A minibinder against an AraC-family transcriptional regulator

The site on this AraC-family transcriptional regulator from Pseudomonadota poses a mixed chemical problem. It presents strand edges with exposed backbone groups beside a helix that carries both acidic and hydrophobic side chains, and a binder has to accommodate them all.

Target sequence: MIPGGRCAVLRVVGNTDNLEPAALYLYRDWLPASGEEVRDFPLYCQRLAFLPEVPEHEAIAELFLPLK

Starting design, 89 residues: SSKYAEAVKGAEVEVRDAKIDKDGKDEPILILLPAFPPDVKTKEEKEKYAERQIKKAEESGLLPRFEKYGGDAEKLKEIFVRILRALLE

Folding the sequences together gives this model.
């Protein structure tokens, strides 16, 4: 079961390649500026809308960075 | 640093209680490694830390869903590898 709890959540729309800069933004820019501490659990992604239901440029995913 | 901020301009980071598994039908989840703690510095230490985090994700059921989406899963694996390499540096 995927743990819930406090997460920094970032919505990513469009091509799956957009996940890379979004994940790096969370780790390298957002987290250091936020004052938050990460939990000992990896960042994960859930896709909310994708093919075949929607075209790729309308795909929606959310990145979850678990926080203490 | 700031180069990533432009890639996500227009999106807001929300801190909230997250629930992902609504009825046990979790969809593919890309497992990304956290930022390394300050005392994890050498490449070997980073690799061992990454292995422990991946194992933790496996025990939580995250990784088995990764394989459900054929060609899309291949692209997700490529992105995962790129993120991992960036974090190891």
């Amino acid at each position: 079961m995927i743990p819930g709890g406090r997460c920094a959540v970032l919505r990513v729309v469009g091509n799956t390649d957009n996940l890379e800069p979004a994940a790096l933004y969370l780790y390298r820019d957002w987290l250091p500026a936020s004052g938050e501490e990460v939990r000992d659990f990896p960042l994960y992604c859930q896709r909310l809308a994708f093919l075949p239901e929607v075209p790729e440029h309308e795909a929606i995913a959310e990145l979850f960075l678990p926080l203490k | 640093s700031s180069k990533y901020a432009e890639a996500v301009k227009g999106a807001e980071v929300e801190v909230r209680d997250a629930k992902i598994d609504k009825d046990g039908k979790d969809e593919p989840i890309l497992i990304l490694l956290p930022a390394f703690p300050p005392d994890v510095k050498t490449k070997e230490e980073k690799e061992k830390y990454a292995e422990r985090q991946i194992k933790k994700a496996e025990e939580s059921g995250l990784l088995p869903r990764f394989e459900k989406y054929g060609g899309d899963a291949e692209k997700l694996k490529e992105i995962f590898v790129r993120i991992l390499r960036a974090l190891l540096e």

All structures and binding effects here come from computation, not measurement. At the start, binder strands 1 and 2 pair with target strands, while binder helices 1 and 3 lie against the target helix. Each step makes substitutions in the binder and compares the result with the current lead.

Step 1. The I20->P variant is predicted to bind about as well as the starting design, which remains the lead. In the loop after strand 1, isoleucine rests against target I2 and Y44, whereas proline only grazes target I2, P3 and G4. The original packing therefore appears dispensable.

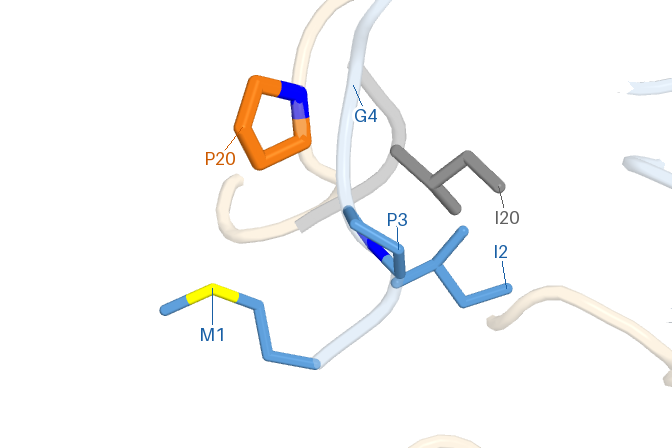
I20->P near target M1, I2, P3 and G4, with the old binder overlaid on the new pose, the old side chain gray, the new one orange and target residues blue. Each close-up shows one of several predicted models, with close polar atoms joined by dashes; the text goes by what most predictions agree on, which may be fewer bonds.

Step 2. V8->I + I20->P + P34->A + Q53->V brings no predicted gain and no loss, and is set aside. In helix 1, the larger I8 adds target L10 to its contacts with A22 and Y25. Loop residues P20 and A34 still meet target I2 and P42 respectively, while V53 in helix 2 gives up a faint contact with target D40. Binder D72 loses its salt bridge to target R47, so gains and losses may cancel.

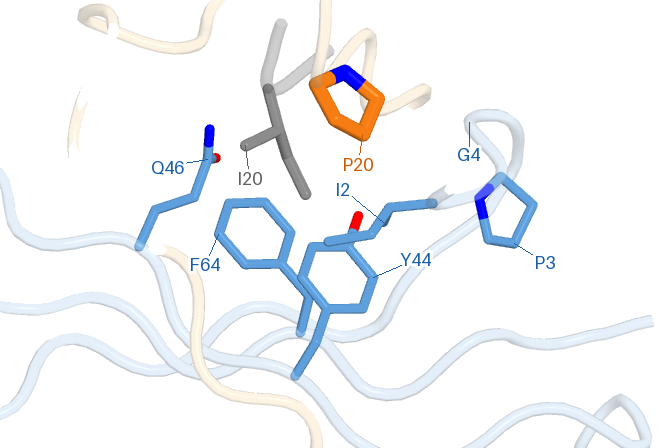
I20->P with target I2, P3, G4, Y44, Q46 and F64.

Step 3. V15->R + D17->E against the current lead is a tie in predicted binding, so the lead stands. In strand 1, R15 keeps contact with target W30, leaves target L67 and forms a salt bridge with target E36. It also approaches target R6, whose like charge may offset that bridge. Binder E17 lies against target G5 as the aspartate does.

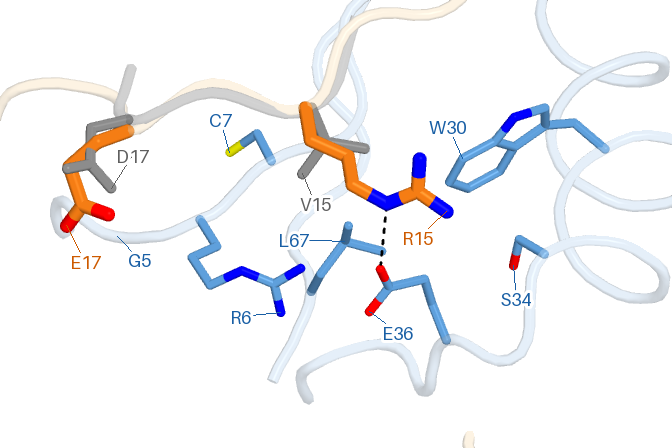
V15->R + D17->E with target G5, R6, W30, E36 and L67.

Step 4. Modelled binding after V15->A + P28->L + Y69->F + A86->P moves neither up nor down, and none is kept. Loop residue L28 gains packing against target I2, Y44 and Q46. That may balance what the others surrender: A15 loses target W30, loop residue F69 leaves target F50, and P86 in helix 3 loses target L24 and the backbone hydrogen bond to target R28.

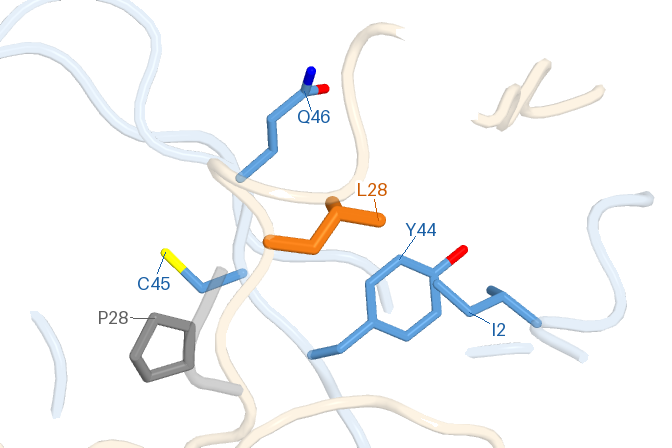
P28->L with target I2, Y44, C45 and Q46, the old binder overlaid on the new pose.

Step 5. The E14->L + G24->D variant is expected to bind more strongly than the current lead, and replaces it. Position 14 in strand 1 pairs with target V9 through its backbone either way, and loop position 24 has no lasting partner before or after. These local contacts do not explain the gain. Elsewhere, binder L33 gains backbone pairing and packing with target L43, which may contribute.

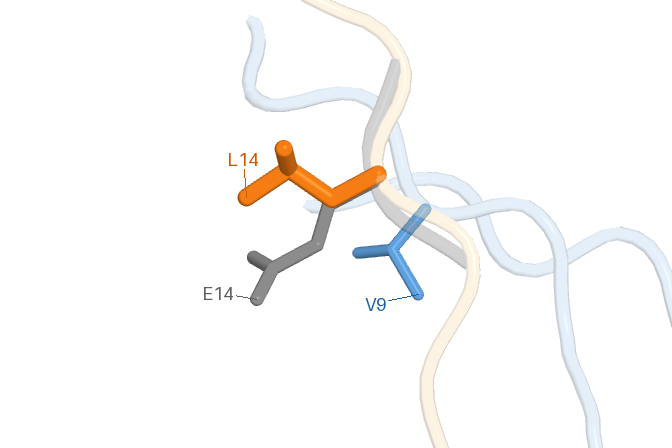
E14->L beside target V9.

Step 6. The A7->S + S60->A variant is predicted to bind worse and is discarded. In helix 1, serine meets target P21 as alanine does, and A60 in helix 2 gains a backbone hydrogen bond with target M1. Binder L33 loses its packing against target L43, a possible cost, but neither substitution can be singled out.

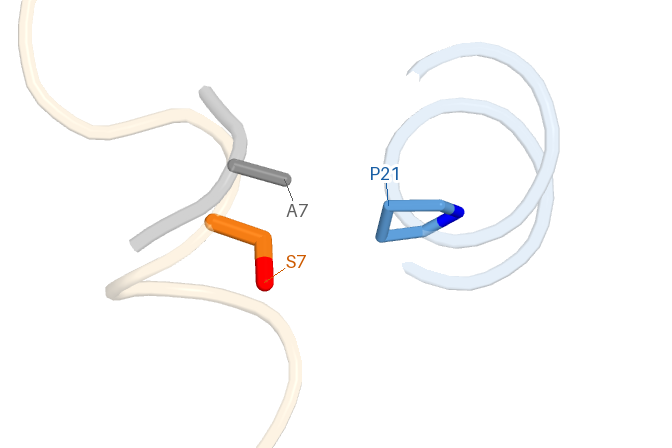
A7->S beside target P21.

Step 7. K19->G + L33->G is a keeper, with better predicted binding. Loop position 19 stays at the fringe, near target G4. In strand 2, G33 gives up side-chain packing against target L43 but retains the backbone pairing, and its neighbor L32 settles against target L43 and L63. Removing bulk may let the strand seat better, though the glycines are not tested separately.

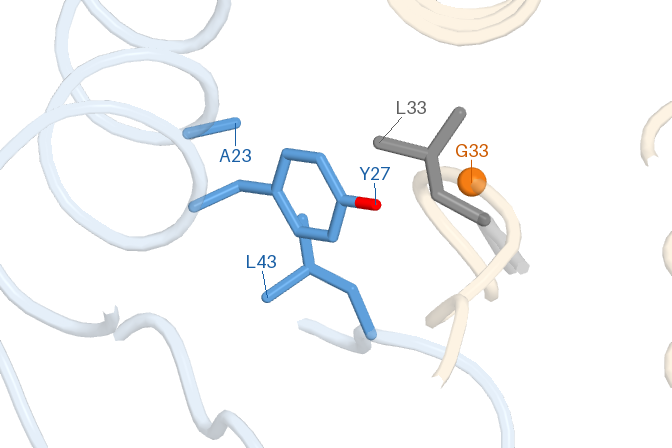
L33->G with target A23, Y27 and L43.

Step 8. E12->K + F66->Q against the current lead is a computed tie and is not adopted. Loop position 12 only skims target V9 and L10 with either charge. In another loop, Q66 loses the phenylalanine's contact with target R47, which suggests that this contact contributes little.

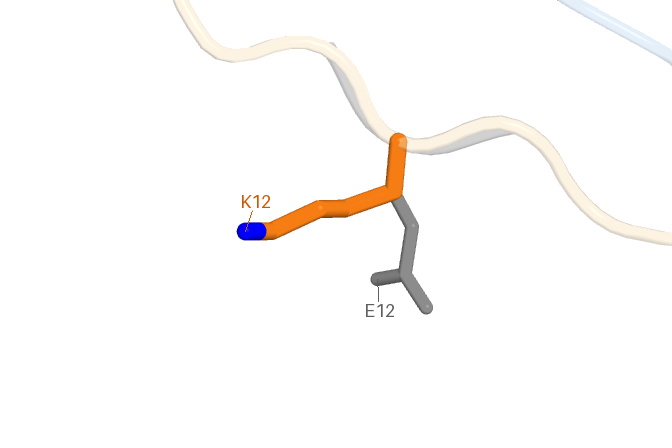
E12->K, with no target residue near enough to draw.

Step 9. Per the model, binding after I20->P + E27->K + L30->F + K75->R moves upward, and all four carry forward. In helix 3, R75 keeps the lysine's contacts with target T16 and D17, adding a salt bridge to target E56 and a hydrogen bond to target N15. In strand 2, F30 stays paired with target C45 and extends to target R47. The loop also engages more closely, P20 meeting target I2 and Y44, and K27 meeting target Q46 and L48. This step alone cannot divide the credit.

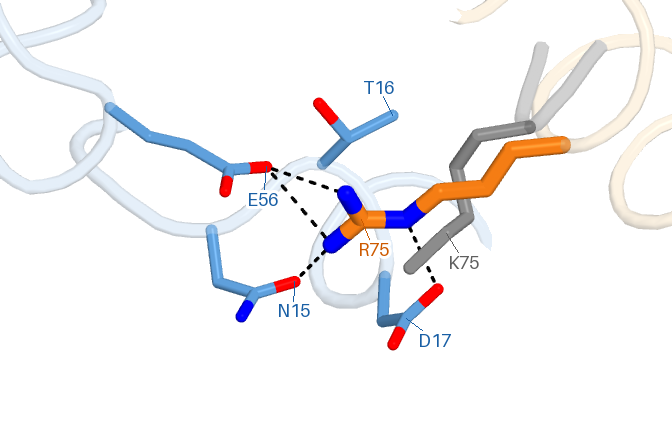
K75->R with target N15, T16, D17 and E56.

Step 10. The A7->E variant seems, by prediction, to bind more strongly, and becomes the current lead. Alanine touches target P21, while glutamate has no persistent target partner, so its own contacts offer no explanation. Helix 1 appears to shift: binder Y4 leaves target L24 and Y25 and gains target N18, and binder K9 takes up target Y25. The benefit may lie in that repositioning.

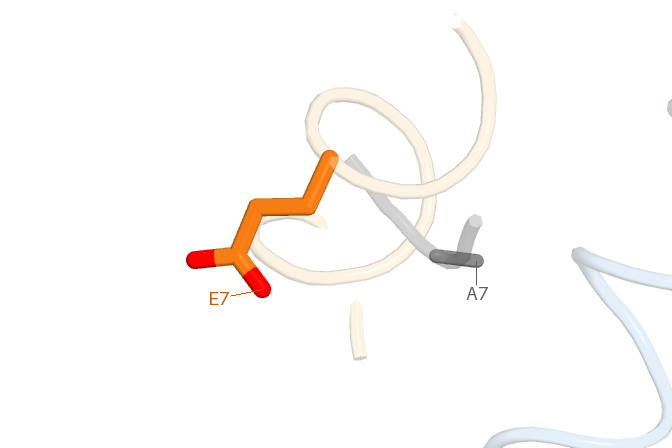
A7->E, the old binder overlaid on the new pose, with no target residue near enough to draw.

Step 11. The I83->V variant is predicted to bind far worse and is rejected. In helix 3, isoleucine fits against target E20 and A23, while valine contacts target L24 and Y27 instead. Binder L32 also loses its packing against target L43, and binder P28 leaves target F50. Valine is only one carbon smaller, so the size of the loss suggests a close fit that helps position other parts of the interface.

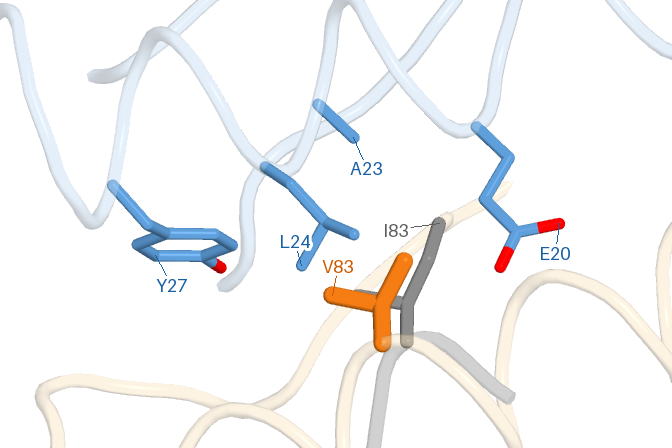
I83->V with target E20, A23, L24 and Y27.

Step 12. Y4->R + E12->I + I31->Q + Q53->E is one to drop, with weaker predicted binding. Binder R4 loses the tyrosine's contacts with target N18 and P21. Binder E53 loses a hydrogen bond to target D40 and packing against target F41 and P42, perhaps because the acids repel. Position 12 remains marginal and Q31 in strand 2 still meets target P42, making positions 4 and 53 the likelier causes, though neither is isolated.

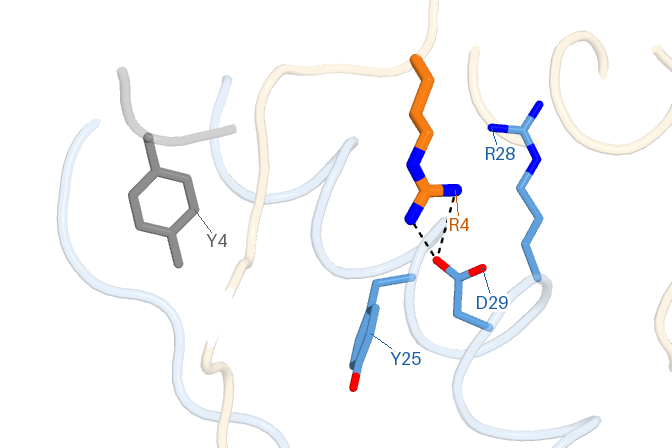
Y4->R with target Y25, R28 and D29, the old binder overlaid on the new pose.

Step 13. I79->K against the current lead gives a large predicted advantage to the lead, which stays. In helix 3, isoleucine lies against target T16 and E20. Lysine keeps the former and forms a salt bridge with target D17, but leaves target E20, and binder R75 loses its hydrogen bond to target N15. Even among acids, this position seems to need a hydrophobic side chain, possibly because a partly buried charge is costly to strip of water.

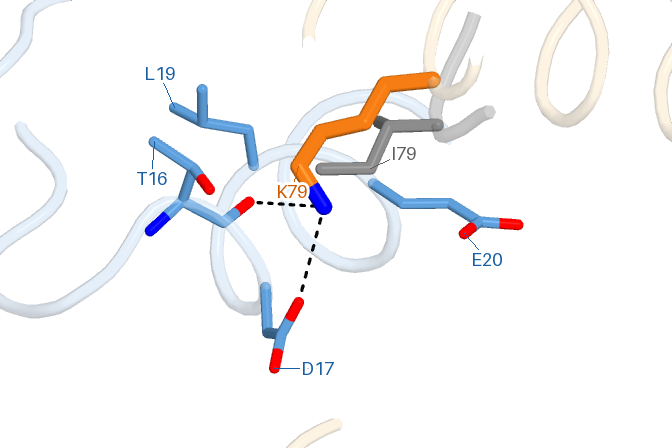
I79->K with target T16, D17, L19 and E20.

Step 14. Modelled binding after K56->I + S60->N moves downward, and the pair is left behind. Neither of these helix 2 positions holds the target consistently in the lead, whereas I56 meets target F41 and N60 meets target M1. The added contacts do not account for the decline.

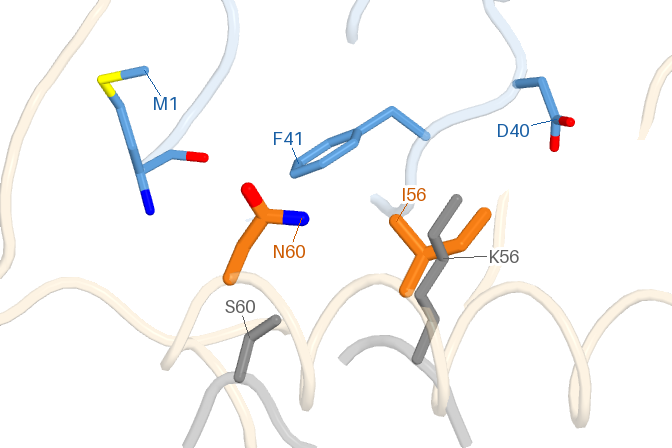
K56->I + S60->N with target M1, D40 and F41.

Step 15. The Y4->D + K22->R variant is expected to bind less strongly than the current lead and is not kept. Loop position 22 goes from brushing target Q46 to hydrogen bonding with target I2, Y44 and Q46. However, D4 leaves target N18 and P21, and binder V8 and K9 lose their hold on the target helix. Loosening helix 1 plausibly outweighs the new bonds.

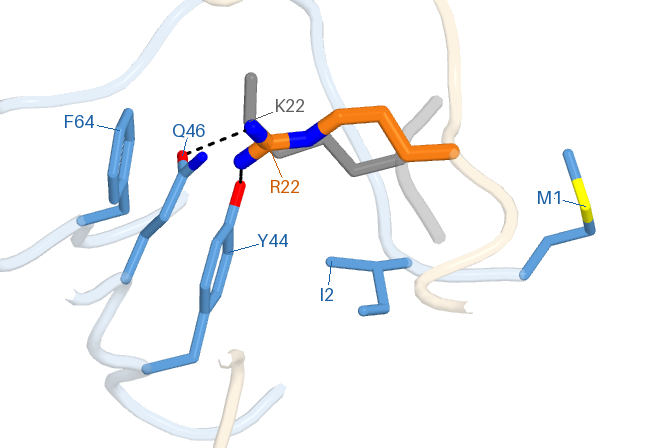
K22->R with target M1, I2, Y44, Q46 and F64.

Step 16. The S1->N + V13->A + R16->I + D23->E variant is predicted to bind far worse and is discarded. Just before strand 1, V13 nestles among target A8, L10, L26 and W30, of which alanine reaches only W30. Binder I16 preserves backbone pairing with target C7 but forfeits the salt bridge to target E62. Binder N1 loses a glancing contact with target P21, and E23 gains target M1. The underfilled pocket and missing bridge are the likeliest costs, in unknown proportion.

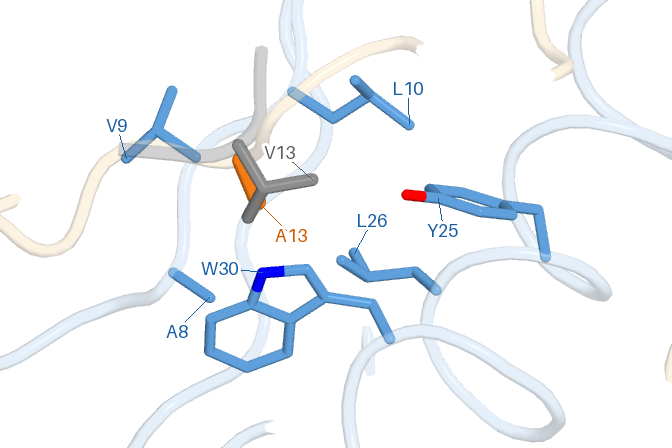
V13->A with target A8, L10, L26 and W30.

Step 17. R82->L is a drop, computed to bind worse. In helix 3, leucine still leans on target E20 but cannot replace the arginine's salt bridge to it. Binder R75 also loses its bonds to target N15 and E56. Packing alone appears insufficient here.

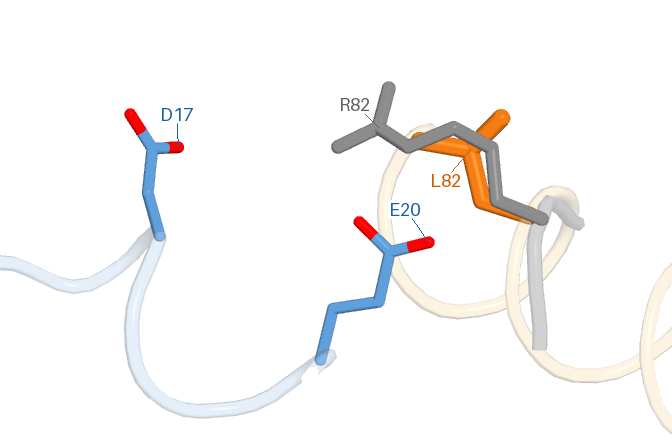
R82->L with target D17 and E20.

Step 18. R75->K against the current lead leaves the predicted advantage with the lead. Lysine retains only the salt bridge to target D17, losing target N15, T16 and E56, and binder strand 2 loses contacts with target L43. This reversal isolates one substitution from step 9 and supports a contribution from arginine, probably because its broad guanidinium group can serve several partners at once.

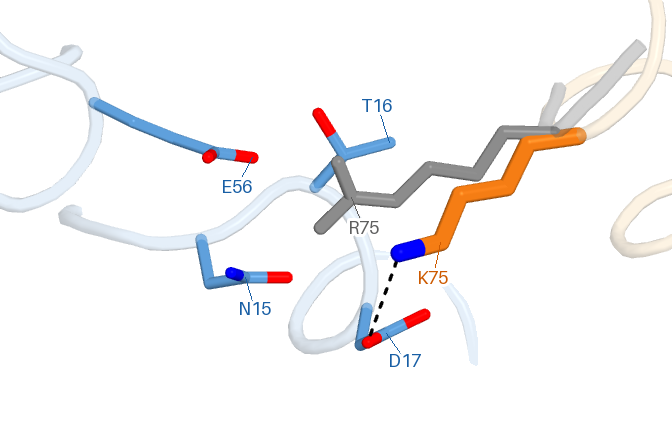
R75->K with target N15, T16, D17 and E56.

The best design overall is the lead from step 10, carrying A7->E + E14->L + K19->G + I20->P + G24->D + E27->K + L30->F + L33->G + K75->R. It is predicted to bind far better than the start, and its interface is modelled with confidence.

Final sequence: SSKYAEEVKGAEVLVRDAGPDKDDKDKPIFILGPAFPPDVKTKEEKEKYAERQIKKAEESGLLPRFEKYGGDAERLKEIFVRILRALLE

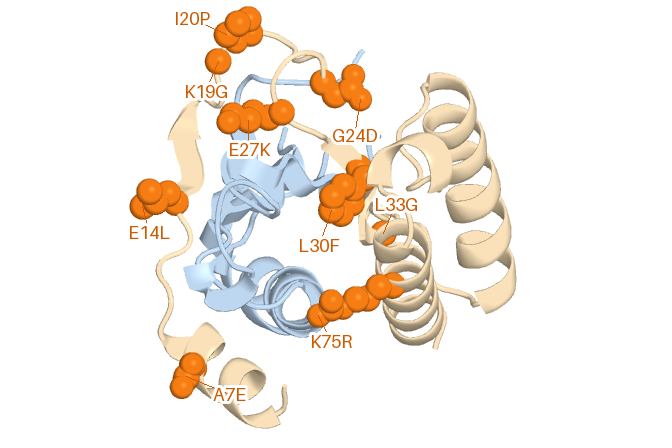
The final complex, with the target pale blue, the binder pale orange and side chains that differ from the start as orange spheres.

The predictions favor a binder that pairs with both target strand edges, around C7 and V9 and from L43 to R47, and matches the target helix position by position. The clearest evidence concerns binder helix 3: arginine at 75 for target N15, D17 and E56, arginine at 82 for target E20, and isoleucines at 79 and 83 against target T16, E20 and A23. Glutamate at binder position 7 is also favored, apparently indirectly. Combined substitutions give more tentative support to binder V13 in the hydrophobic pocket, R16 opposite target E62, an aromatic Y4, a neutral polar Q53, and F30 and a small G33 flanking L32.

The predictions argue against shortening binder I83, putting lysine at 79 or 75, or removing the charge at 82. Less certainly, they discourage a charge at position 4 or a smaller side chain at 13. Extra salt bridges and peripheral contacts are not expected to pay when they come at the expense of existing hydrophobic packing.